A nanobody against bacterial phosphoribosylamine–glycine ligase

The surface that this nanobody covered on phosphoribosylamine–glycine ligase, an enzyme of purine biosynthesis, was made of short helical stretches and adjoining loops. Its side chains were mostly aliphatic, with acidic groups among them.

Target sequence: MNILIIGNGGREHALAWKAAQSPLAKKVFVAPGNAGTALEHNIENVNIAVTDIPALVKFAQDNQIDLTIVGPEAPLVIGVVDAFRAAGLKFSDRQKPLLN

Starting nanobody: QVQLQESGGGLVQPGGSLRLSCAASGRTSSNSYTSWFRQAPGKEREFVATANRAMTKTFYADSVQGRFTVSRDNAKNTVYLQMNSLKPEDTAVYYCAIDERDRGGYGPDYWGQGTQVTVSS

Predicted starting complex, target first:
């Protein structure tokens, strides 16, 4: 399973680190990530801003992302979930525990 | 129902400034966000800026960071977009939109009709 995490904070770092420990995870990406996620062996930072929805959708399609997790509020208020769903991409349920 | 009306668009030379207004009629939740989007001919609509009602959380697209500023006049129920150092790339129809966070949706619930901004040498 290929996982995309949208965010650049400590919570997104913790989610990415935990996701990368899963035997089901093949690749874990963080857009844009931070210096901490850049240092993790099994996590790849992607230079795409959290609000650049067209670029996030294209990346997710091109890399066959199976699950996307959004940390920060800004992409949500501007419609990232609707854009991903229109492209046939899956999001985690924000109201349920993520991976743990 | 909330209705949004943008104003303040126009023709301006590169390096110039404009201030857009987004006047809201009707009630919005205290948790709402007002966002600015823009769309140039033949391009997809893109995010410009967003702010919560309290103005304690603001966020800008990289292409406008440092040049554009969102502000709010609570008495007039109006959000502004101050656009400085305008470039030809900023030419677009500008839309304001409101996301009512308390309604459980993911993205704007209300849209304005847009105001044209043209930056030409």
């Amino acid at each position: 399973m290929n996982i995309l995490i949208i965010g650049n904070g400590g919570r997104e770092h913790a989610l990415a680190w935990k996701a990368a420990q899963s035997p089901l995870a093949k690749k874990v990406f963080v857009a844009p990530g931070n210096a901490g996620t850049a240092l993790e062996h099994n996590i790849e930072n992607v230079n795409i801003a959290v609000t650049d929805i067209p670029a996030l959708v294209k990346f997710a399609q091109d890399n066959q992302i199976d699950l996307t997790i959004v940390g920060p509020e800004a992409p949500l208020v501007i419609g990232v979930v609707d854009a991903f769903r229109a492209a046939g991409l899956k999001f985690s349920d924000r109201q349920k525990p993520l991976l743990n | 129902q909330v209705q949004l009306q943008e104003s303040g668009g126009g023709l301006v030379q590169p390096g110039g400034s404009l201030r857009l207004s987004c006047a809201a009629s009707g009630r919005t939740s205290s948790n709402s966000y007002t966002s600015w989007f823009r769309q140039a001919p033949g391009k997809e609509r893109e995010f410009v800026a967003t702010a919560n009602r309290a103005m304690t959380k603001t966020f800008y697209a990289d292409s406008v960071q440092g040049r554009f500023t969102v502000s709010r006049d609570n008495a007039k129920n109006t959000v502004y977009l101050q656009m400085n150092s305008l470039k030809p790339e900023d030419t677009a129809v500008y839309y304001c939109a409101i996301d009512e966070r308390d309604r459980g949706g993911y993205g704007p619930d209300y849209w304005g009709q847009g105001t044209q901004v043209t930056v030409s040498s």

Residues are numbered sequentially along each chain, without an antibody numbering scheme. At the start, the nanobody's framework residues Phe37 and Phe47 lay against target Ile78, while its three binding loops, CDR1 to CDR3, reached target residues including Glu73, Ala74, Leu76, Val77 and Val81. All structures and binding effects here were computed rather than measured, and may be mistaken. Each mutant was made from the baseline, meaning the best design up to that point, and compared with it.

1. Y33I, R101Y, Y106N and P108L together were predicted to lower affinity. In the starting nanobody, Tyr33 hydrogen-bonded to target Glu73 and Arg101 formed a salt bridge with it, while Tyr106 and Pro108 covered nearby aliphatic side chains. Losing both interactions with the carboxylate may have been costly, but the mutant could not be placed reliably on the target, and no single mutation could be blamed.

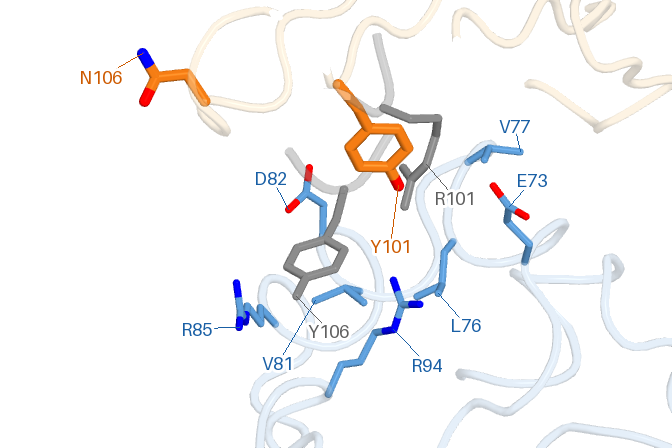
R101Y and Y106N are overlaid on the earlier pose near target Glu73, Val77, Val81 and Arg94, with old side chains gray, new ones orange and target residues blue. Here and below, any dashes link polar atoms that lie close in one sampled model; a bond that most other predictions lack is treated as absent in the text.

2. The mutant carrying F59Y in CDR2 and Y106N in CDR3 was predicted to bind more tightly. Phe59 had touched only target Ala74, whereas Tyr59 also reached target Val50 and Thr51. Asn106 gave up the old ring's contact with target Leu76, stayed against Val81 and hydrogen-bonded to Asp82 and Arg94. Wider packing, better polar pairing or both could explain the gain, which came although nanobody Pro108 drew away from target Ile78. Both mutations were carried forward.

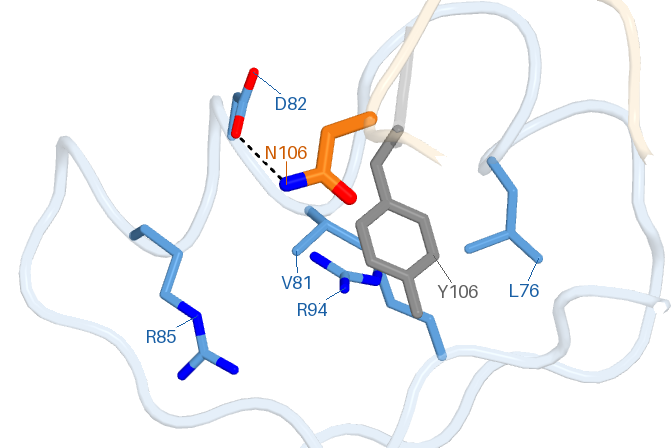
Y106N is shown with target Leu76, Val81, Asp82, Arg85 and Arg94.

3. D99N, in CDR3, was expected to enhance affinity and joined the baseline. Both the old and the new side chain rested on target Val77, and nanobody Arg101 regained its salt bridge to target Glu73. Asparagine keeps the shape of aspartate without its charge, which probably suited a site beside a hydrophobic residue on an acidic stretch of the target.

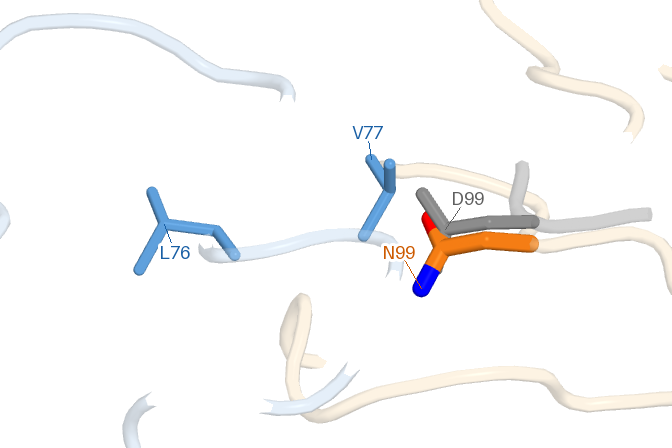
D99N is shown beside target Leu76 and Val77.

4. With Y59I, predicted affinity was lower. Isoleucine kept the contact with target Ala74 but fell short of Val50 and Thr51, suggesting that the reach of tyrosine mattered. Elsewhere, nanobody Asn99 and Gly105 gained hydrogen bonds to the target backbone, while the Arg101 salt bridge and some packing by Thr50 and Asn106 disappeared. New hydrogen bonds were thus no guarantee of improvement.

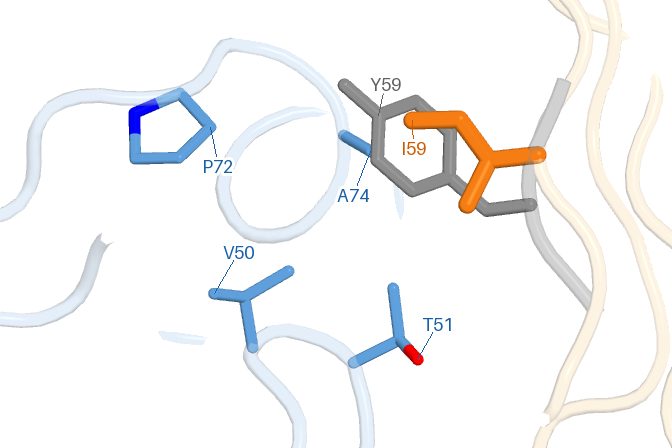
Y59I is shown with target Val50, Thr51, Pro72 and Ala74.

5. The CDR1 mutation Y33R was expected to reduce affinity sharply. Tyr33 had lain against target Glu73 and Val77 while hydrogen-bonding to the glutamate. Arginine formed a salt bridge to Glu73 but lost the packing, and nanobody Arg101 lost its own bridge to that residue. The mutant apparently swapped one ion pair for another at the price of an aromatic face.

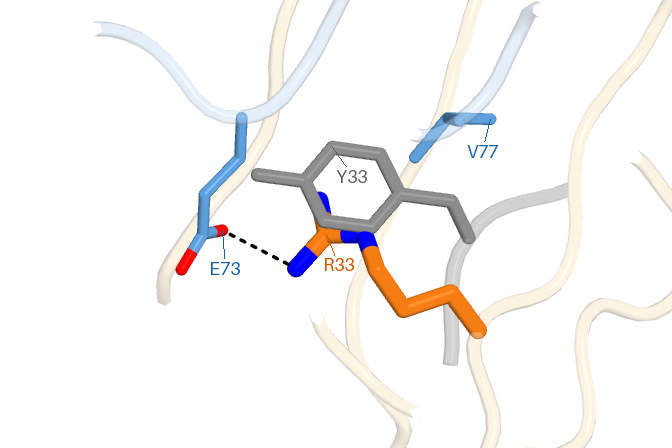
Y33R is shown beside target Glu73 and Val77.

6. N99V scored far below the baseline. Valine touched target Val77 just as asparagine had, so the local contact did not explain the drop. Farther off, nanobody Thr50, Tyr59 and Asn106 lost their packing against target Ile78, Val50 and Val81, respectively. A side chain branched close to the backbone may have altered how CDR3, and with it the whole nanobody, was seated.

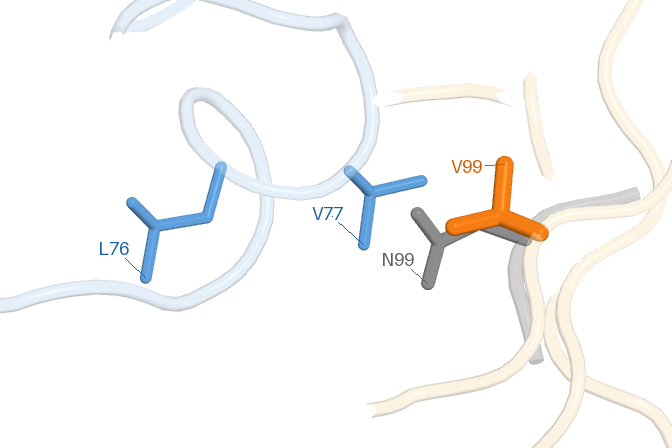
N99V is shown with target Leu76 and Val77.

7. Combining Y59Q with N99Y gave a much lower predicted affinity. Gln59 hydrogen-bonded to the backbone of target Ala74 but no longer reached Val50 or Thr51, and Tyr99 spread over target Leu76 as well as Val77. The nanobody shifted, losing the backbone hydrogen bond between its Gly107 and target Leu76. Either the missing ring at 59 or the added bulk at 99 could have been responsible.

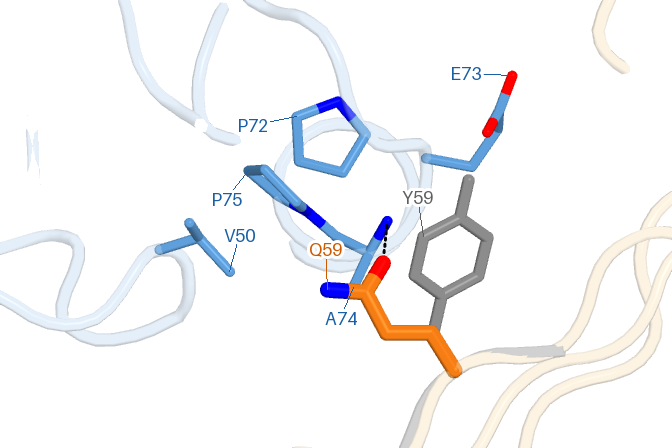
Y59Q is shown near target Val50, Glu73 and Ala74, with the old nanobody laid onto the new pose.

8. Y33W was expected to help, and it entered the baseline. Tryptophan gave up the tyrosine's hydrogen bond to target Glu73, but remained against Glu73 and Val77 and extended onto Ala74. Taken with the arginine mutant, this suggested that broad aromatic coverage counted for more at position 33 than a polar bond to the glutamate.

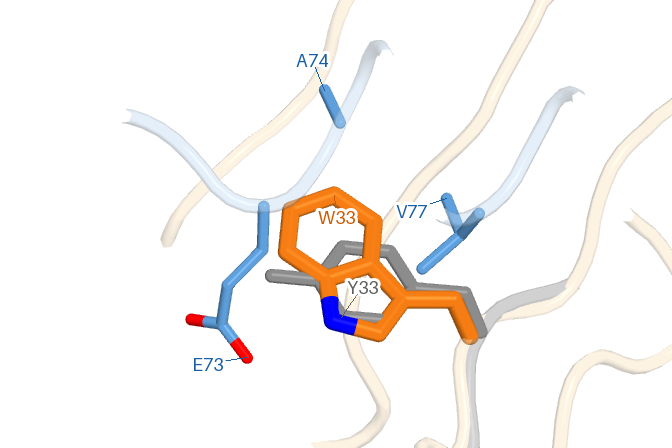
Y33W is shown with target Glu73, Ala74 and Val77.

9. The S35N mutant, altered in CDR1, was predicted to bind more weakly. Ser35 only grazed target Ile78, and asparagine made similarly faint contact with Val77 and Ile78. These contacts offered no clear explanation, although a larger polar group may have been awkward so near aliphatic side chains.

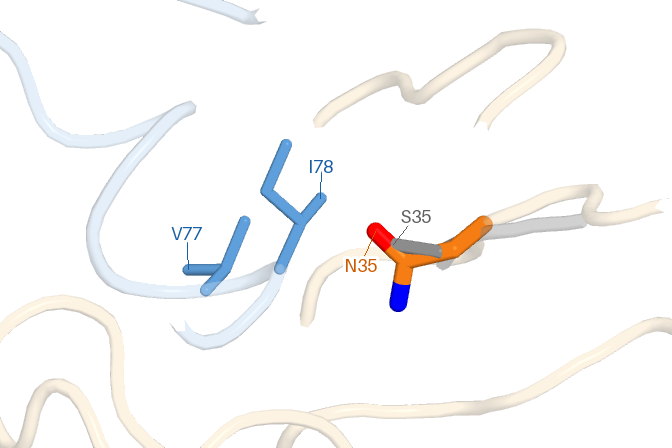
S35N is shown beside target Val77 and Ile78.

10. Y59F, N99W, G107D and P108I together left predicted affinity about unchanged, and none was kept. The nanobody nevertheless sat differently. Its Phe59 moved to target Ile78, Gly79 and Asp82, and its Trp99 covered target Thr51, Ala74, Val77 and Ile78. Nanobody Ile108 met target Glu73 through packing and a backbone hydrogen bond, while the new Asp107 brought a like charge near that glutamate. The result therefore said little about how these residues would fare in the original orientation.

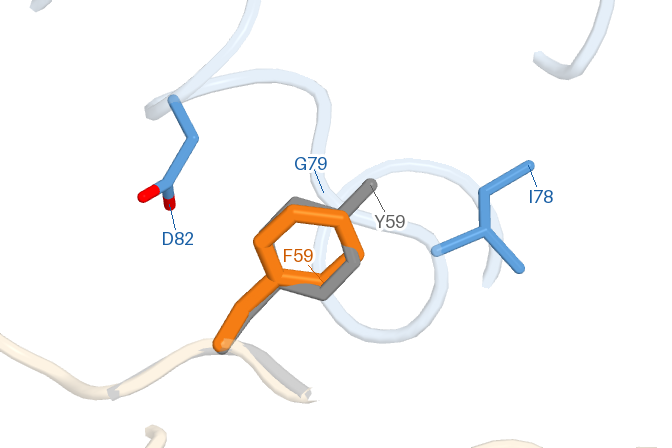
Y59F is shown near target Ile78, Gly79 and Asp82, with the old nanobody laid onto the new pose.

11. The set T58A, Y59F, N99Y and R103D was expected to hurt severely. In the baseline, Thr58 and Arg103 had no lasting contact with the target, whereas Tyr59 and Asn99 belonged to the interface. No dependable model of the mutant complex emerged. N99Y had also appeared in mutant 7, which cast suspicion on it, but it was never tested alone.

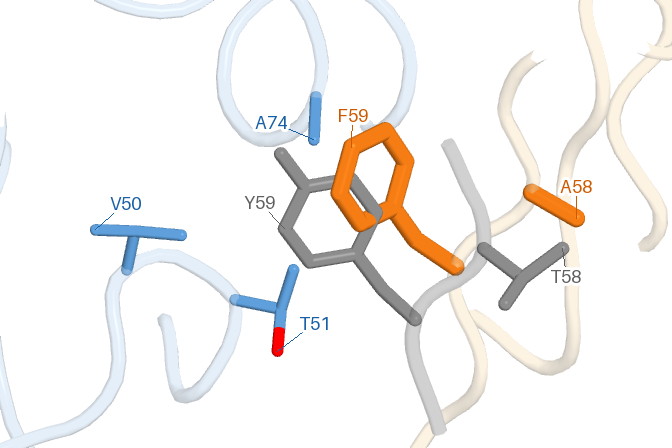
Y59F and T58A are shown with target Val50, Thr51 and Ala74.

12. G107T, in CDR3, scored about level with the baseline and was not retained. The backbone of residue 107 hydrogen-bonded to target Asp82 in place of Leu76. Nanobody Tyr59 left target Val50 and Thr51 and bonded to Glu73, nanobody Asn99 bonded to the backbone of target Val77, and nanobody Trp33 slipped off target Ala74. The polar gains seemed roughly to offset the lost packing.

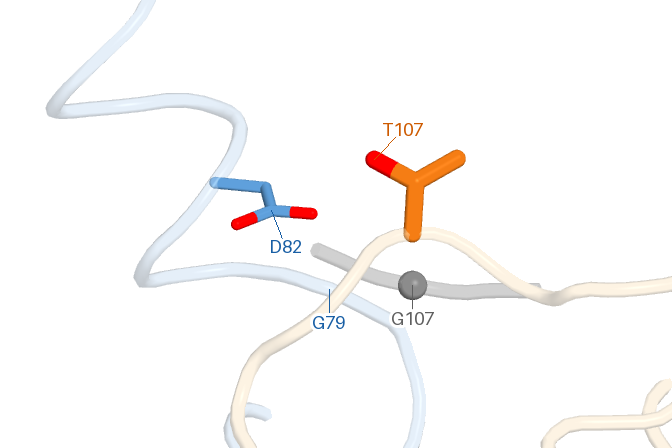
G107T is shown near target Gly79 and Asp82, with the old nanobody laid onto the new pose.

13. With W33N and G107V, the nanobody was predicted to bind far more weakly. Its position on the target was too uncertain for new contacts to be read. Asparagine is too small to replace the tryptophan's spread over target Glu73, Ala74 and Val77, a plausible cause, though valine might also have disturbed the backbone bond from residue 107 to target Leu76.

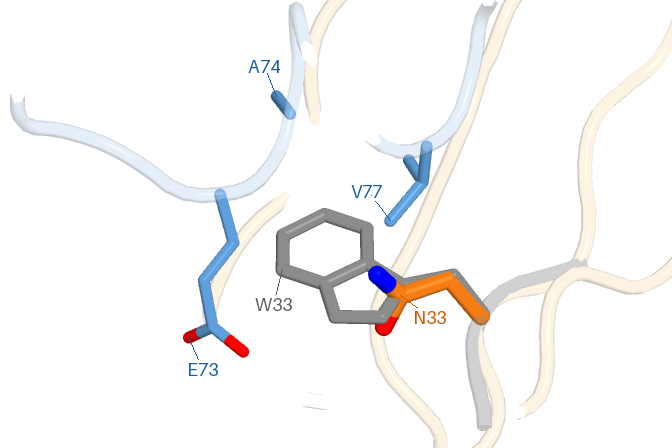
W33N is overlaid on the earlier pose beside target Glu73, Ala74 and Val77.

14. W33V paired with N106M was expected to reduce affinity greatly. The mutations removed the large ring at 33 and the amide that had rested on target Asp82, and again no trustworthy arrangement was found. The result fitted a need for an aromatic residue at 33, although the methionine's share was unknown.

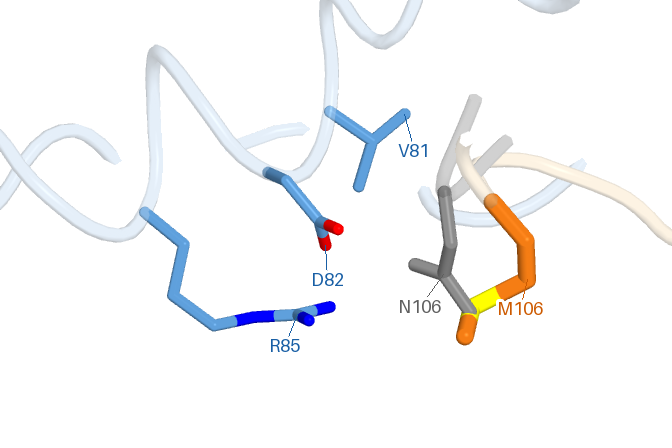
N106M is overlaid on the earlier pose beside target Val81, Asp82 and Arg85.

15. Predicted affinity was higher with T50V and R53S in CDR2 plus D102N and G104R in CDR3, and all four were carried forward. Nanobody Val50 lay against target Ile78 as threonine had, but with a methyl group replacing the hydroxyl, plausibly a better match for isoleucine. Nanobody Ser53 and Asn102 made no persistent contact, and Arg104 merely brushed target Val81. Meanwhile nanobody Arg103 gained a salt bridge to target Glu73 as nanobody Lys57 lost one. No single mutation could be credited.

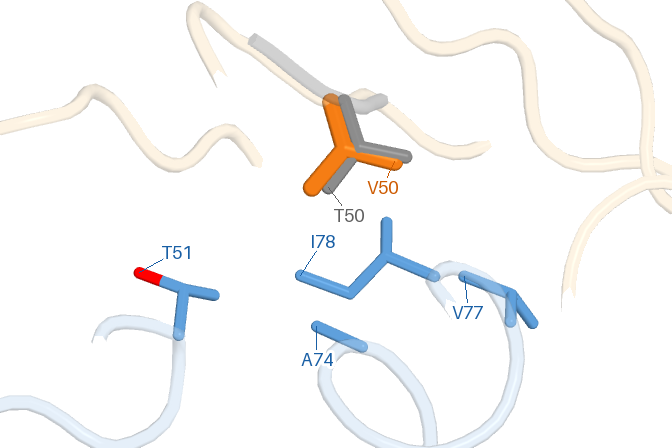
T50V is shown with target Thr51, Ala74, Val77 and Ile78.

16. The mutant combining Y59F, R104G, N106Y and G107T scored below the baseline. Its Gly104, Tyr106 and Thr107 formed hydrogen bonds to target Arg94, Gly79 and Asp82, respectively, and its Lys57 recovered the bridge to target Glu73. However, Phe59 did not reach target Val50 or Thr51, and nanobody Trp33 lost target Ala74. As in mutant 4, added polar contacts appeared not to repay the lost packing.

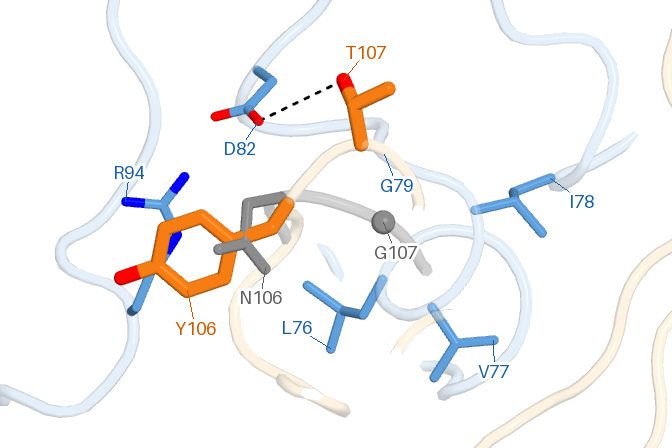
N106Y and G107T are shown with target Leu76, Gly79, Asp82 and Arg94.

17. K57Q, in CDR2, was expected neither to help nor to hurt, and was not kept. Lys57 by then only skimmed target Glu73, and glutamine made no regular contact, while nanobody Trp33 gained a hydrogen bond to that glutamate. With nanobody Arg103 supplying the salt bridge, the lysine's charge was probably dispensable.

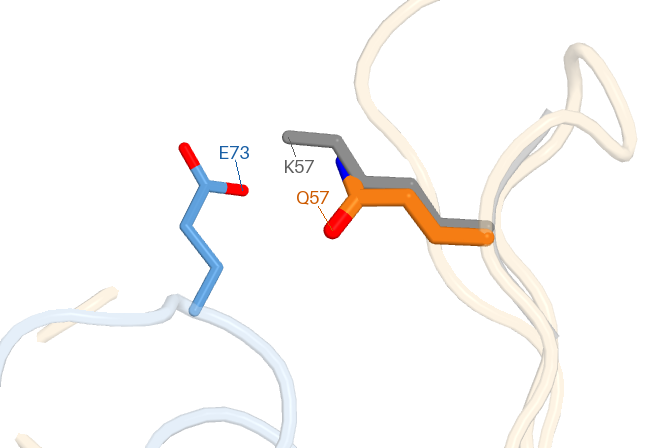
K57Q is shown beside target Glu73.

The best design overall was mutant 15, which carried Y33W, T50V, R53S, F59Y, D99N, D102N, G104R and Y106N. It was predicted to bind far more tightly than the starting nanobody, and its interface was modelled with confidence.

Final nanobody: QVQLQESGGGLVQPGGSLRLSCAASGRTSSNSWTSWFRQAPGKEREFVAVANSAMTKTYYADSVQGRFTVSRDNAKNTVYLQMNSLKPEDTAVYYCAINERNRRGNGPDYWGQGTQVTVSS

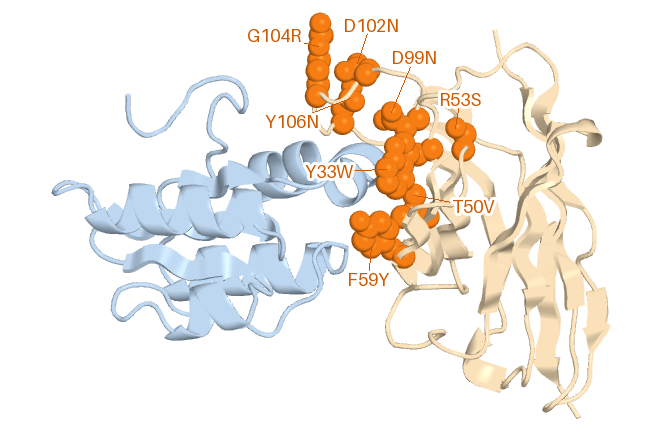
The whole final complex is shown with the target pale blue, the nanobody pale orange and the side chains that differ from the start as orange spheres.

Against this target, the predictions favored close nonpolar coverage of the aliphatic patch. Nanobody Phe37, Phe47 and Val50 gathered around target Ile78, although the two phenylalanines were never varied. Position 33 did best with a large aromatic side chain, tryptophan, spanning target Glu73, Ala74 and Val77. At 59 the preference was for tyrosine, long enough to reach target Val50 and Thr51, and at 99 for the small, neutral amide of asparagine beside target Val77. Polar contacts completed the modelled interface: nanobody Arg103 paired with target Glu73, and the backbone of nanobody Gly105 bonded to that of target Val81 and Asp82.

The predictions argued against non-aromatic residues at 33, isoleucine at 59, aspartate or valine at 99, and asparagine in place of Ser35. Tyrosine at 99 was also suspect, though seen only in combinations. More generally, they gave no reward for trading away the packing of the rings at 33 and 59 for extra hydrogen bonds or salt bridges.